# Editing a minibinder against a PemK/MazF family toxin

The target is a type II toxin-antitoxin system PemK/MazF family toxin from *Synergistes jonesii*.

Target sequence: MSPGDVCFGYFLQEEGEFFDKRPFLVLIAEPERVFAAKITTSPIRAYWGVRLNAGKQALSDGALQKESFINLSRVQWVRRSDIIRKIGTLKEDIYQSVLEKYKGL

Starting binder: QFYMAGAFSPEQMNELREVFEEAKKNGASTAEIKERLKKLIKKFVPKFSDQEIFIIAPPVFHFFNGLFDGDDDDDDDDDDDDDDQ

Predicted structure:
């Protein structure tokens, strides 16, 4: 798993009680874990949110079944053993816009 | 809920909190607070590049700012869109 990869796996729920299976964006990759941002189908306020069109428009490899939103404020470390599979990789221009957005936050 | 506890020890989180609170108390701008947090995070994880620090710092600021302002503008009650591709 590399930065820019969109993965599906266990991600800690907001209440902190249990993990939920969901997509997330890999931002930092370490040998045993990744730092990732939550992906959700709920609209996120524009300050924290990055919209991803459904289908193949946002990914260079793979597809999203629904319009989705990266929540840049909802981040956590995810163990590599908790990653079920890779969905795809953000297109380069979209990933760079995510990085530029972080710089401005 | 945002979790950075795994990235930083309780002692490191307390240092970040103290920097945030002292800067707020002294009337520092948001930009000044963020810069102080970035410097401290770089001290804790010196192997991280500037880009990695830019990714980590805004969620850390948001976490502490939410404690003081009570702003909770994120909703994660969404169901998974790709639960079994």

All structures and binding outcomes here are computed predictions, not measurements.

## Trial 1: Glu52Tyr and Asp81Leu

Glu52Tyr with Asp81Leu makes predicted binding far weaker than for the starting design. Glu52, in the binder's third helix, rests against target Ile28, while Asp81, in its acidic tail, grazes target Thr41 and Lys66. The variant cannot be placed reliably, so crowding by the bulky tyrosine is only a guess.

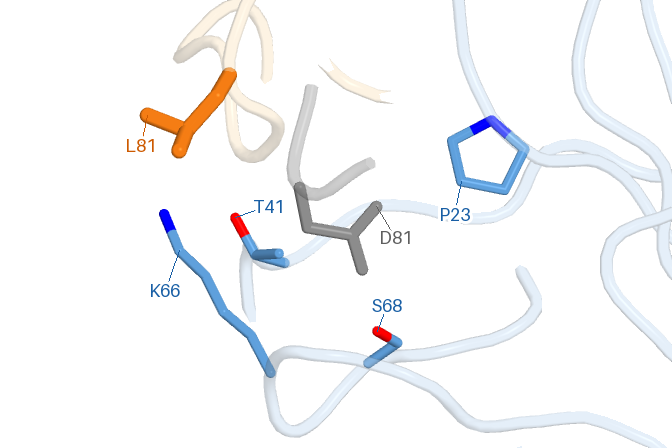
Asp81Leu on the earlier pose, with the old side chain gray, the new one orange, and target residues, including Thr41 and Lys66, blue. These views use one predicted model apiece and draw its polar contacts as dashes; the text goes by what most predictions agree on, which may be fewer bonds.

## Trial 2: Asp74Gln and Asp82His

With Asp74Gln and Asp82His, predicted binding is about the same. Position 74 gives up a faint contact with target Glu14, and His82 gains one with target Lys66. Neither negative charge seems essential.

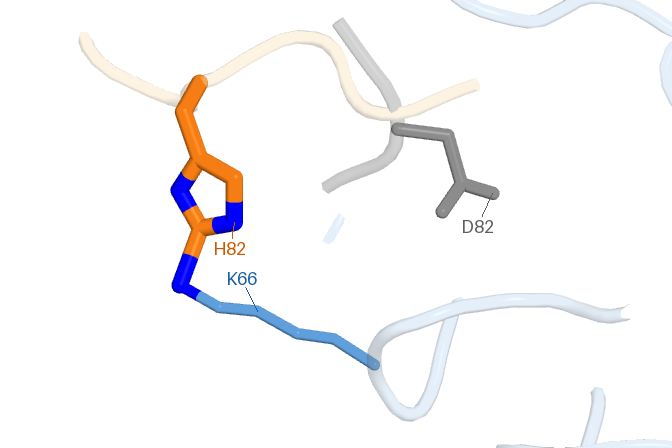
Asp82His beside target Lys66.

## Trial 3: Asp71Glu and Asp82Asn

Asp71Glu and Asp82Asn leave predicted binding essentially unchanged. Neither acid at position 71 holds on to the target, and Asn82 settles against target Pro23 without evident benefit.

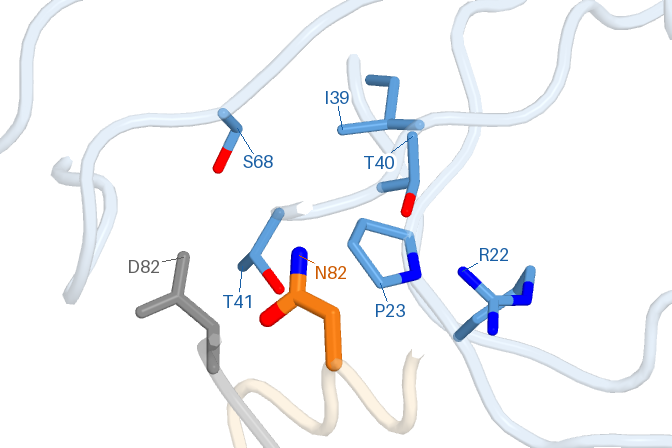
Asp82Asn with target Arg22, Pro23 and Thr41.

## Trial 4: Pro59Glu and Asp81Glu

Pro59Glu plus Asp81Glu gives much weaker predicted binding, with no dependable placement of the binder. Pro59, in the third helix, lies against target Val75 and Tyr102, a largely nonpolar surface where burying a charge would probably be costly. The tail edit looks milder, but both variants that replace Asp81 fare badly, so it cannot be dismissed.

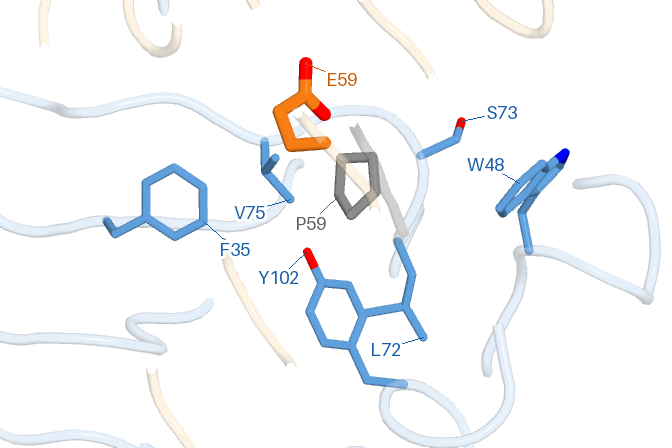
Pro59Glu among target Phe35, Trp48, Val75 and Tyr102.

## Trial 5: Gln51Gly and Asp76Pro

After Gln51Gly and Asp76Pro, predicted binding is weaker. Glycine removes the side chain that met target Leu99 and may loosen the third helix. In the tail, proline ends both a salt bridge to target Arg74 and a like-charge encounter with target Glu14. Either edit could be responsible.

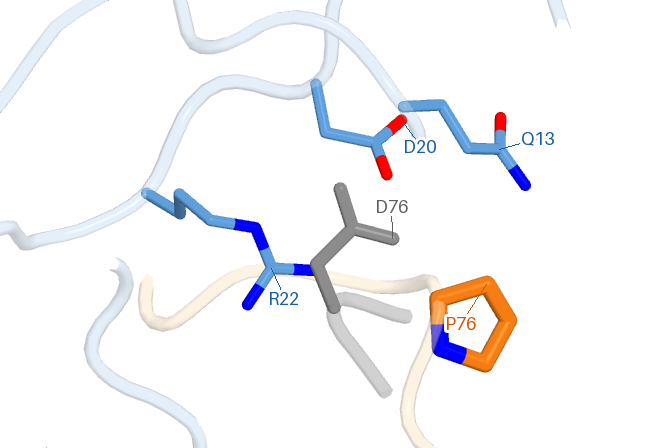
Asp76Pro with target Gln13, Asp20 and Arg22.

## Trial 6: Tyr3Met and Asp79Ser

Tyr3Met and Asp79Ser weaken predicted binding. Tyr3, in the binder's opening loop, leans on target Leu12, whereas methionine only skims target Ser73, Val75 and Gln76. Position 79 remains peripheral. The binder shifts, and its Gln51 and Ile55 leave target Leu99, so the cost may arise away from the edits.

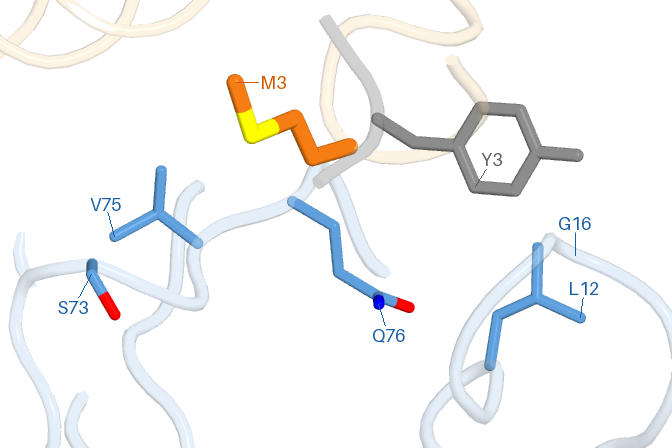
Tyr3Met with target Leu12, Ser73, Val75 and Gln76.

## Trial 7: Gln51Glu and Pro58Val

Gln51Glu with Pro58Val makes predicted binding stronger, and this variant replaces the start as the best design so far. Glu51 keeps the contact with target Leu99 and adds a salt bridge to target Lys103. Where Pro58 touched target Trp48, Tyr102 and Leu105, valine retains only Tyr102.

Nearby, the backbone of binder Ile55 gains a hydrogen bond to target Tyr102, and binder His62 gains one to the backbone of target Leu105. The charge pairing may help, or removing a proline may let the helix seat better; the trial cannot separate these.

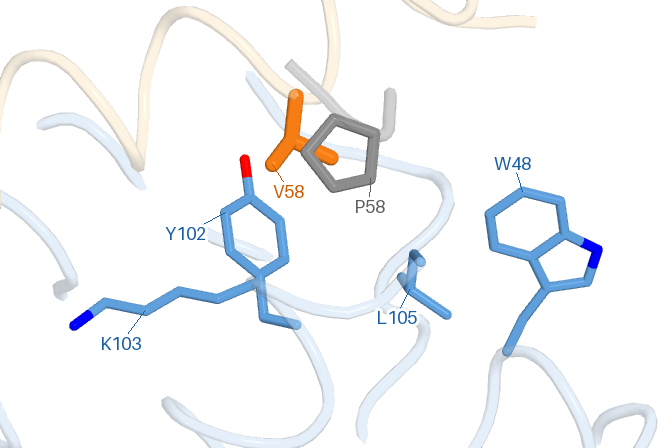
Pro58Val among target Trp48, Tyr102, Lys103 and Leu105.

## Trial 8: Ile55Leu and Asp75Glu

With Ile55Leu and Asp75Glu, predicted binding is weaker than for the best design so far. Ile55 nestles among target Leu27, Ile28, Phe35, Leu99 and Tyr102. Leucine reaches target Lys103 but loses Phe35 and Leu99, and binder Ile56 also leaves Phe35. Since position 75 has no lasting partner either way, the likelier explanation is that this hydrophobic patch prefers isoleucine's branching.

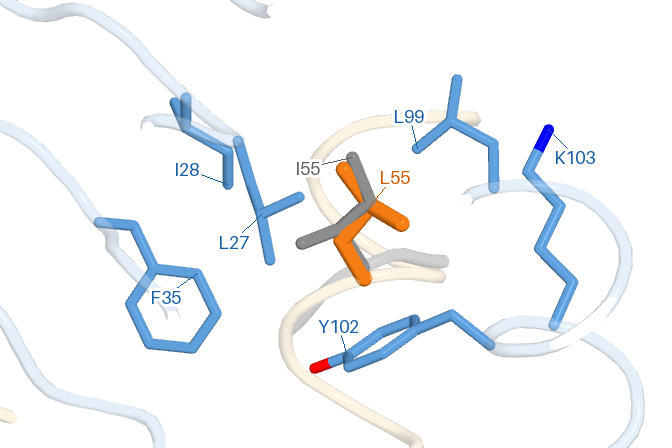
Ile55Leu among target Leu27, Ile28, Phe35, Leu99 and Tyr102.

## Trial 9: Asp77Thr and Asp80Met

Asp77Thr and Asp80Met make little difference to predicted binding. Threonine removes a negative charge near target Glu14, and methionine spreads over target Pro23, Ile39, Thr40 and Thr41. However, the binder moves and its Tyr3 leaves target Leu12, perhaps cancelling any gain.

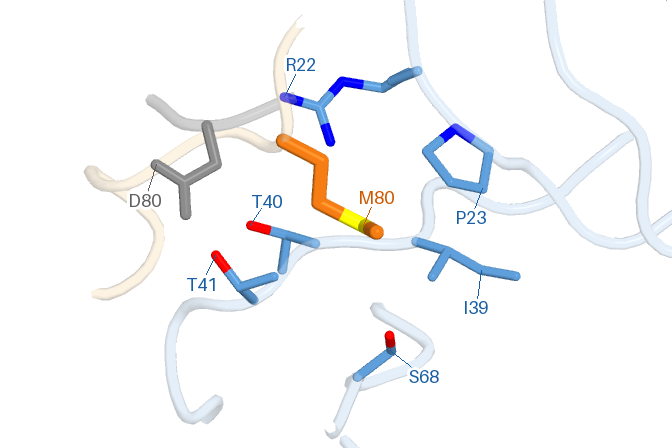
Asp80Met with target Pro23, Ile39, Thr40 and Thr41.

## Trial 10: His62Tyr and Asp76Glu

Combining His62Tyr with Asp76Glu yields weaker predicted binding. Tyrosine preserves histidine's hydrogen bond to the backbone of target Leu105 but loses target Trp48. Glu76 keeps aspartate's charge, yet forfeits its hydrogen bond to target Asn71 and salt bridge to target Arg74. The larger side chains may unseat the binder, which shifts as its Ile55 and Ile56 lose target Leu99 and Phe35, respectively.

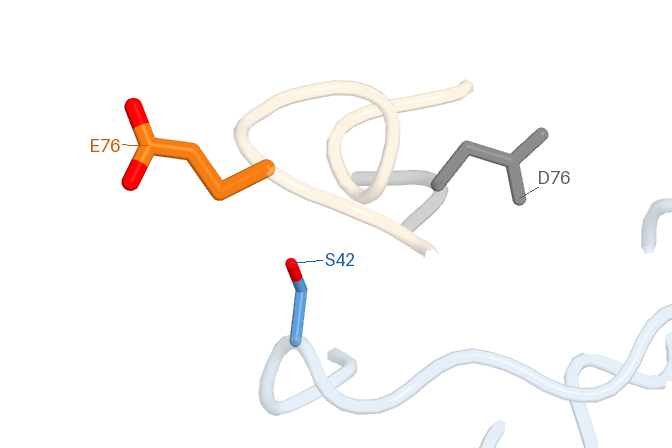
Asp76Glu beside target Ser42.

## Trial 11: Val58Phe and Gln85Phe

Val58Phe and Gln85Phe leave predicted binding far weaker. Phe58 reaches target Leu105 as well as Tyr102, while the terminal Phe85 merely brushes target Arg85. Despite new contacts elsewhere, the repositioned binder again loses Ile55's hold on target Leu99 and Ile56's on target Phe35. A ring at 58 may be large enough to lever the helix out of place.

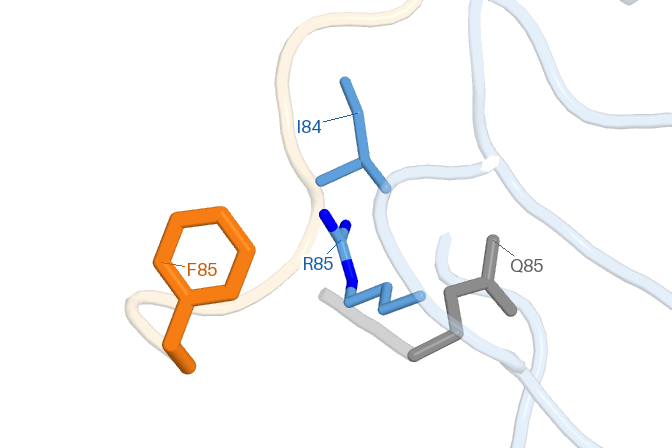
Gln85Phe with target Ile84 and Arg85.

## Trial 12: Lys34Leu and Asp76Tyr

With Lys34Leu and Asp76Tyr, predicted binding weakens sharply. Lys34, in the binder's second helix, donates a hydrogen bond to the backbone of target Leu105; leucine can only rest against that residue. Tyr76 trades target Asn71 and Arg74 for Pro23, Thr41 and a hydrogen bond to Ser68. The binder also shifts, separating its Glu51 from target Lys103 and its Ile55 from target Leu99. Either edit might drive this rearrangement.

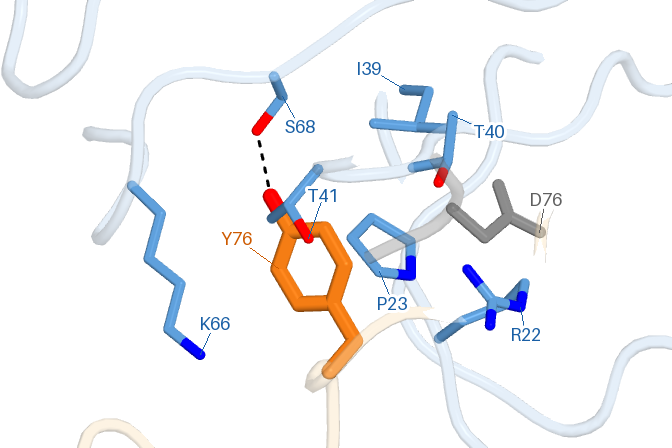
Asp76Tyr with target Pro23, Thr41 and Ser68.

## Trial 13: Asp76Leu and Asp84Gln

Asp76Leu plus Asp84Gln keeps predicted binding roughly level. Leu76 abandons target Asn71 and Arg74, while Gln84 meets target Pro23 and hydrogen-bonds to target Ser68. Unless Gln84 compensates, Asp76's polar contacts are dispensable, which casts suspicion on the accompanying edits in trials 5, 10 and 12.

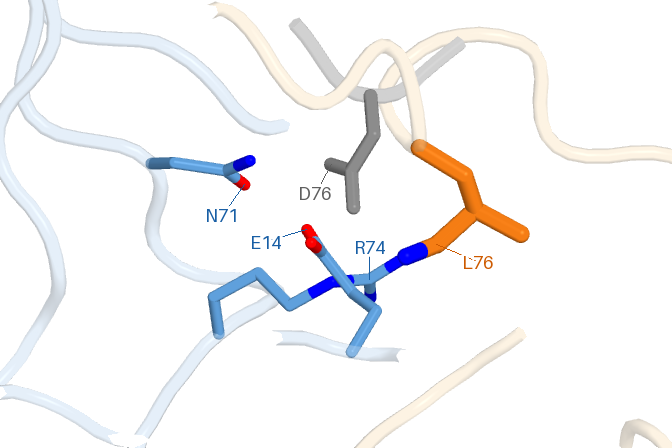
Asp76Leu with target Glu14, Asn71 and Arg74.

## Trial 14: Glu52Gln and Phe54Met

Glu52Gln and Phe54Met produce stronger predicted binding, and both join Gln51Glu and Pro58Val in the best design so far. Glutamine still lies against target Ile28 but sheds the charge near target Glu30, plausibly easing repulsion. Flexible Met54 reaches target Tyr102 and Lys103, where phenylalanine met only Lys103. Neither edit is tested alone.

Binder Pro59 also gains contact with target Tyr102. The salt bridge from binder Glu51 to target Lys103 disappears, suggesting it is not essential.

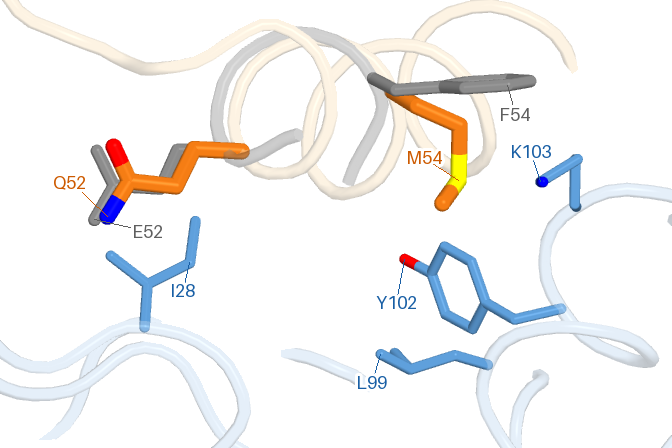
Phe54Met and Glu52Gln with target Ile28, Leu99, Tyr102 and Lys103.

## Trial 15: Phe48Tyr and Asp74Ala

Adding Phe48Tyr and Asp74Ala leaves predicted binding about where it is. Phe48, in the loop before the third helix, touches target Ile28, Glu30 and Trp77. Tyrosine hydrogen-bonds to Glu30 but loses the hydrophobic partners, apparently an even exchange. Ala74 only grazes target Arg45.

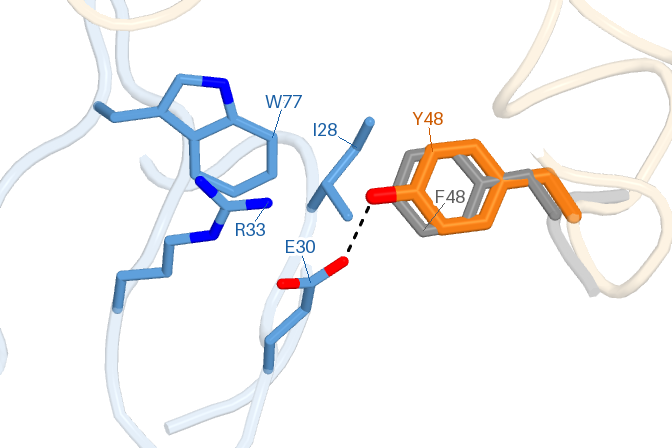
Phe48Tyr among target Ile28, Glu30, Arg33 and Trp77.

## Trial 16: Tyr3Trp and Asp72Phe

With Tyr3Trp and Asp72Phe, predicted binding holds steady. Tyr3 by now hydrogen-bonds to target Glu15; tryptophan instead lies against target Val75 and Gln76. Phe72 scarcely reaches target Glu14. Position 3 seems to accept either aromatic residue.

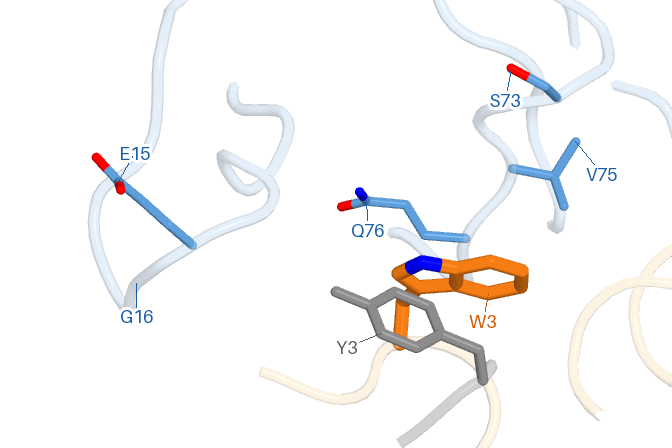
Tyr3Trp with target Glu15, Val75 and Gln76.

## Trial 17: Phe68Tyr and Asp80Glu

Phe68Tyr and Asp80Glu bring no clear change in predicted binding. Neither ring at 68, in the binder's fourth helix, engages the target consistently. Glu80 loses aspartate's salt bridge to target Arg22 and stays near the like-charged target Asp20, so that bridge appears to contribute little.

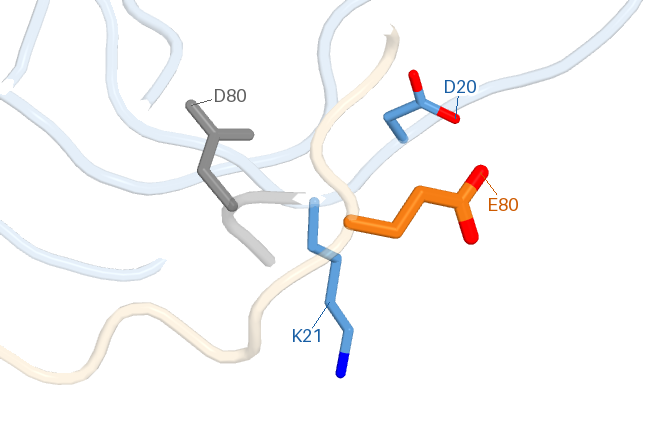
Asp80Glu with target Asp20 and Lys21.

## Trial 18: Phe2Tyr and Asp78Ala

After Phe2Tyr and Asp78Ala, predicted binding is much the same. Position 2 loosens its contact with target Trp77, and position 78 loses its backbone hydrogen bond to target Arg22. Binder Ile56 picks up Trp77, possibly offsetting these losses.

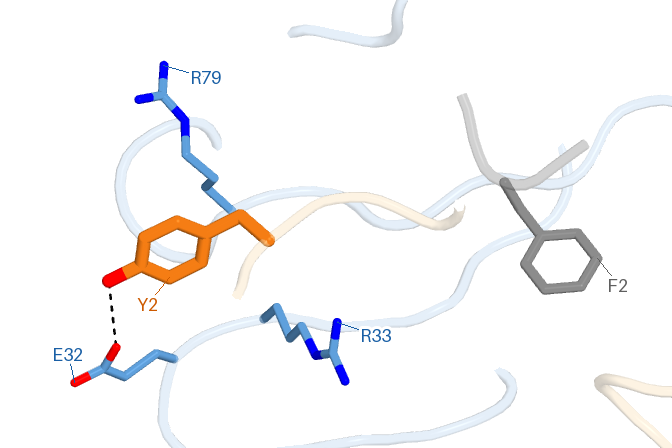
Phe2Tyr with target Glu32, Arg33 and Arg79.

## Trial 19: Asp73Asn and Asp78Ala

Asp73Asn with Asp78Ala has no appreciable effect on predicted binding. Neutral Asn73 drops the salt bridge to target Arg45, and Ala78 again releases target Arg22. Meanwhile, binder Asp75 pairs with target Arg74, hinting that the tail's many acids can stand in for one another.

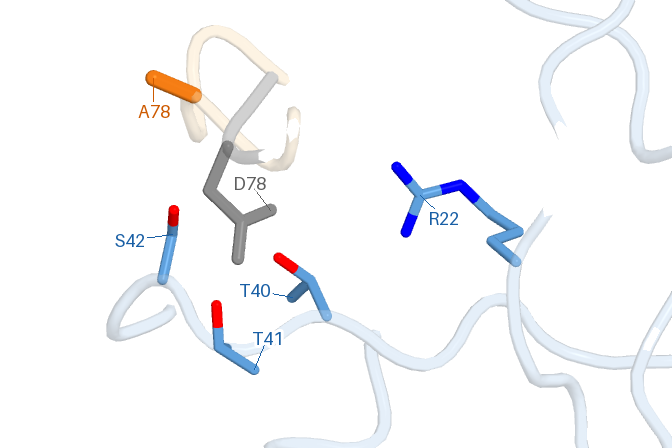
Asp78Ala with target Arg22, Thr40, Thr41 and Ser42.

## The final design

The best design overall comes from trial 14 and carries Gln51Glu, Glu52Gln, Phe54Met and Pro58Val. Its predicted binding is far stronger than the starting design's, and its interface is modelled with confidence.

Final sequence: QFYMAGAFSPEQMNELREVFEEAKKNGASTAEIKERLKKLIKKFVPKFSDEQIMIIAVPVFHFFNGLFDGDDDDDDDDDDDDDDQ

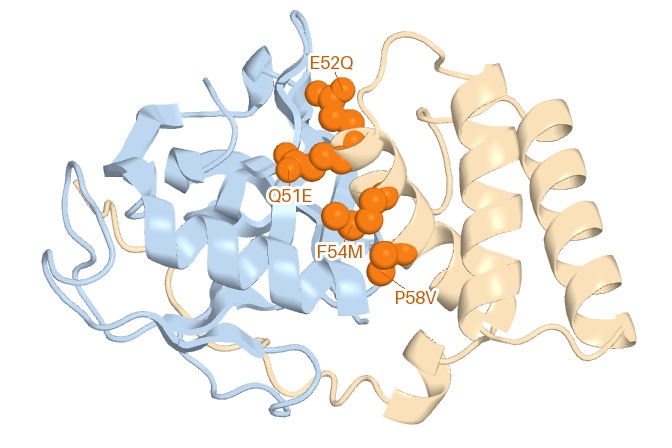
The final complex, with the target pale blue, the binder pale orange, and side chains that differ from the start as orange spheres.

## What this target wants from a binder

The predictions favor a helix fitted closely to the hydrophobic surface formed by target Leu27, Ile28, Phe35, Val75 and Tyr102. On the binder, that means isoleucines at 55 and 56, compact valine and proline at 58 and 59, flexible methionine at 54, and neutral glutamine at 52, near target Glu30. Around this core, they favor keeping binder Lys34 and His62 beside target Leu105, and aromatic residues at 3 and 48. The acidic tail meets basic target residues, but many of its individual contacts appear replaceable.

Because the edits come in pairs, the warnings are inferences: avoid large rings at 52, 58 and 62, a negative charge at 59, glycine at 51, and leucine at 34 or 55, and treat Asp81 cautiously. Added contacts at the edges bring no predicted gain here when the central isoleucines slip from their partners.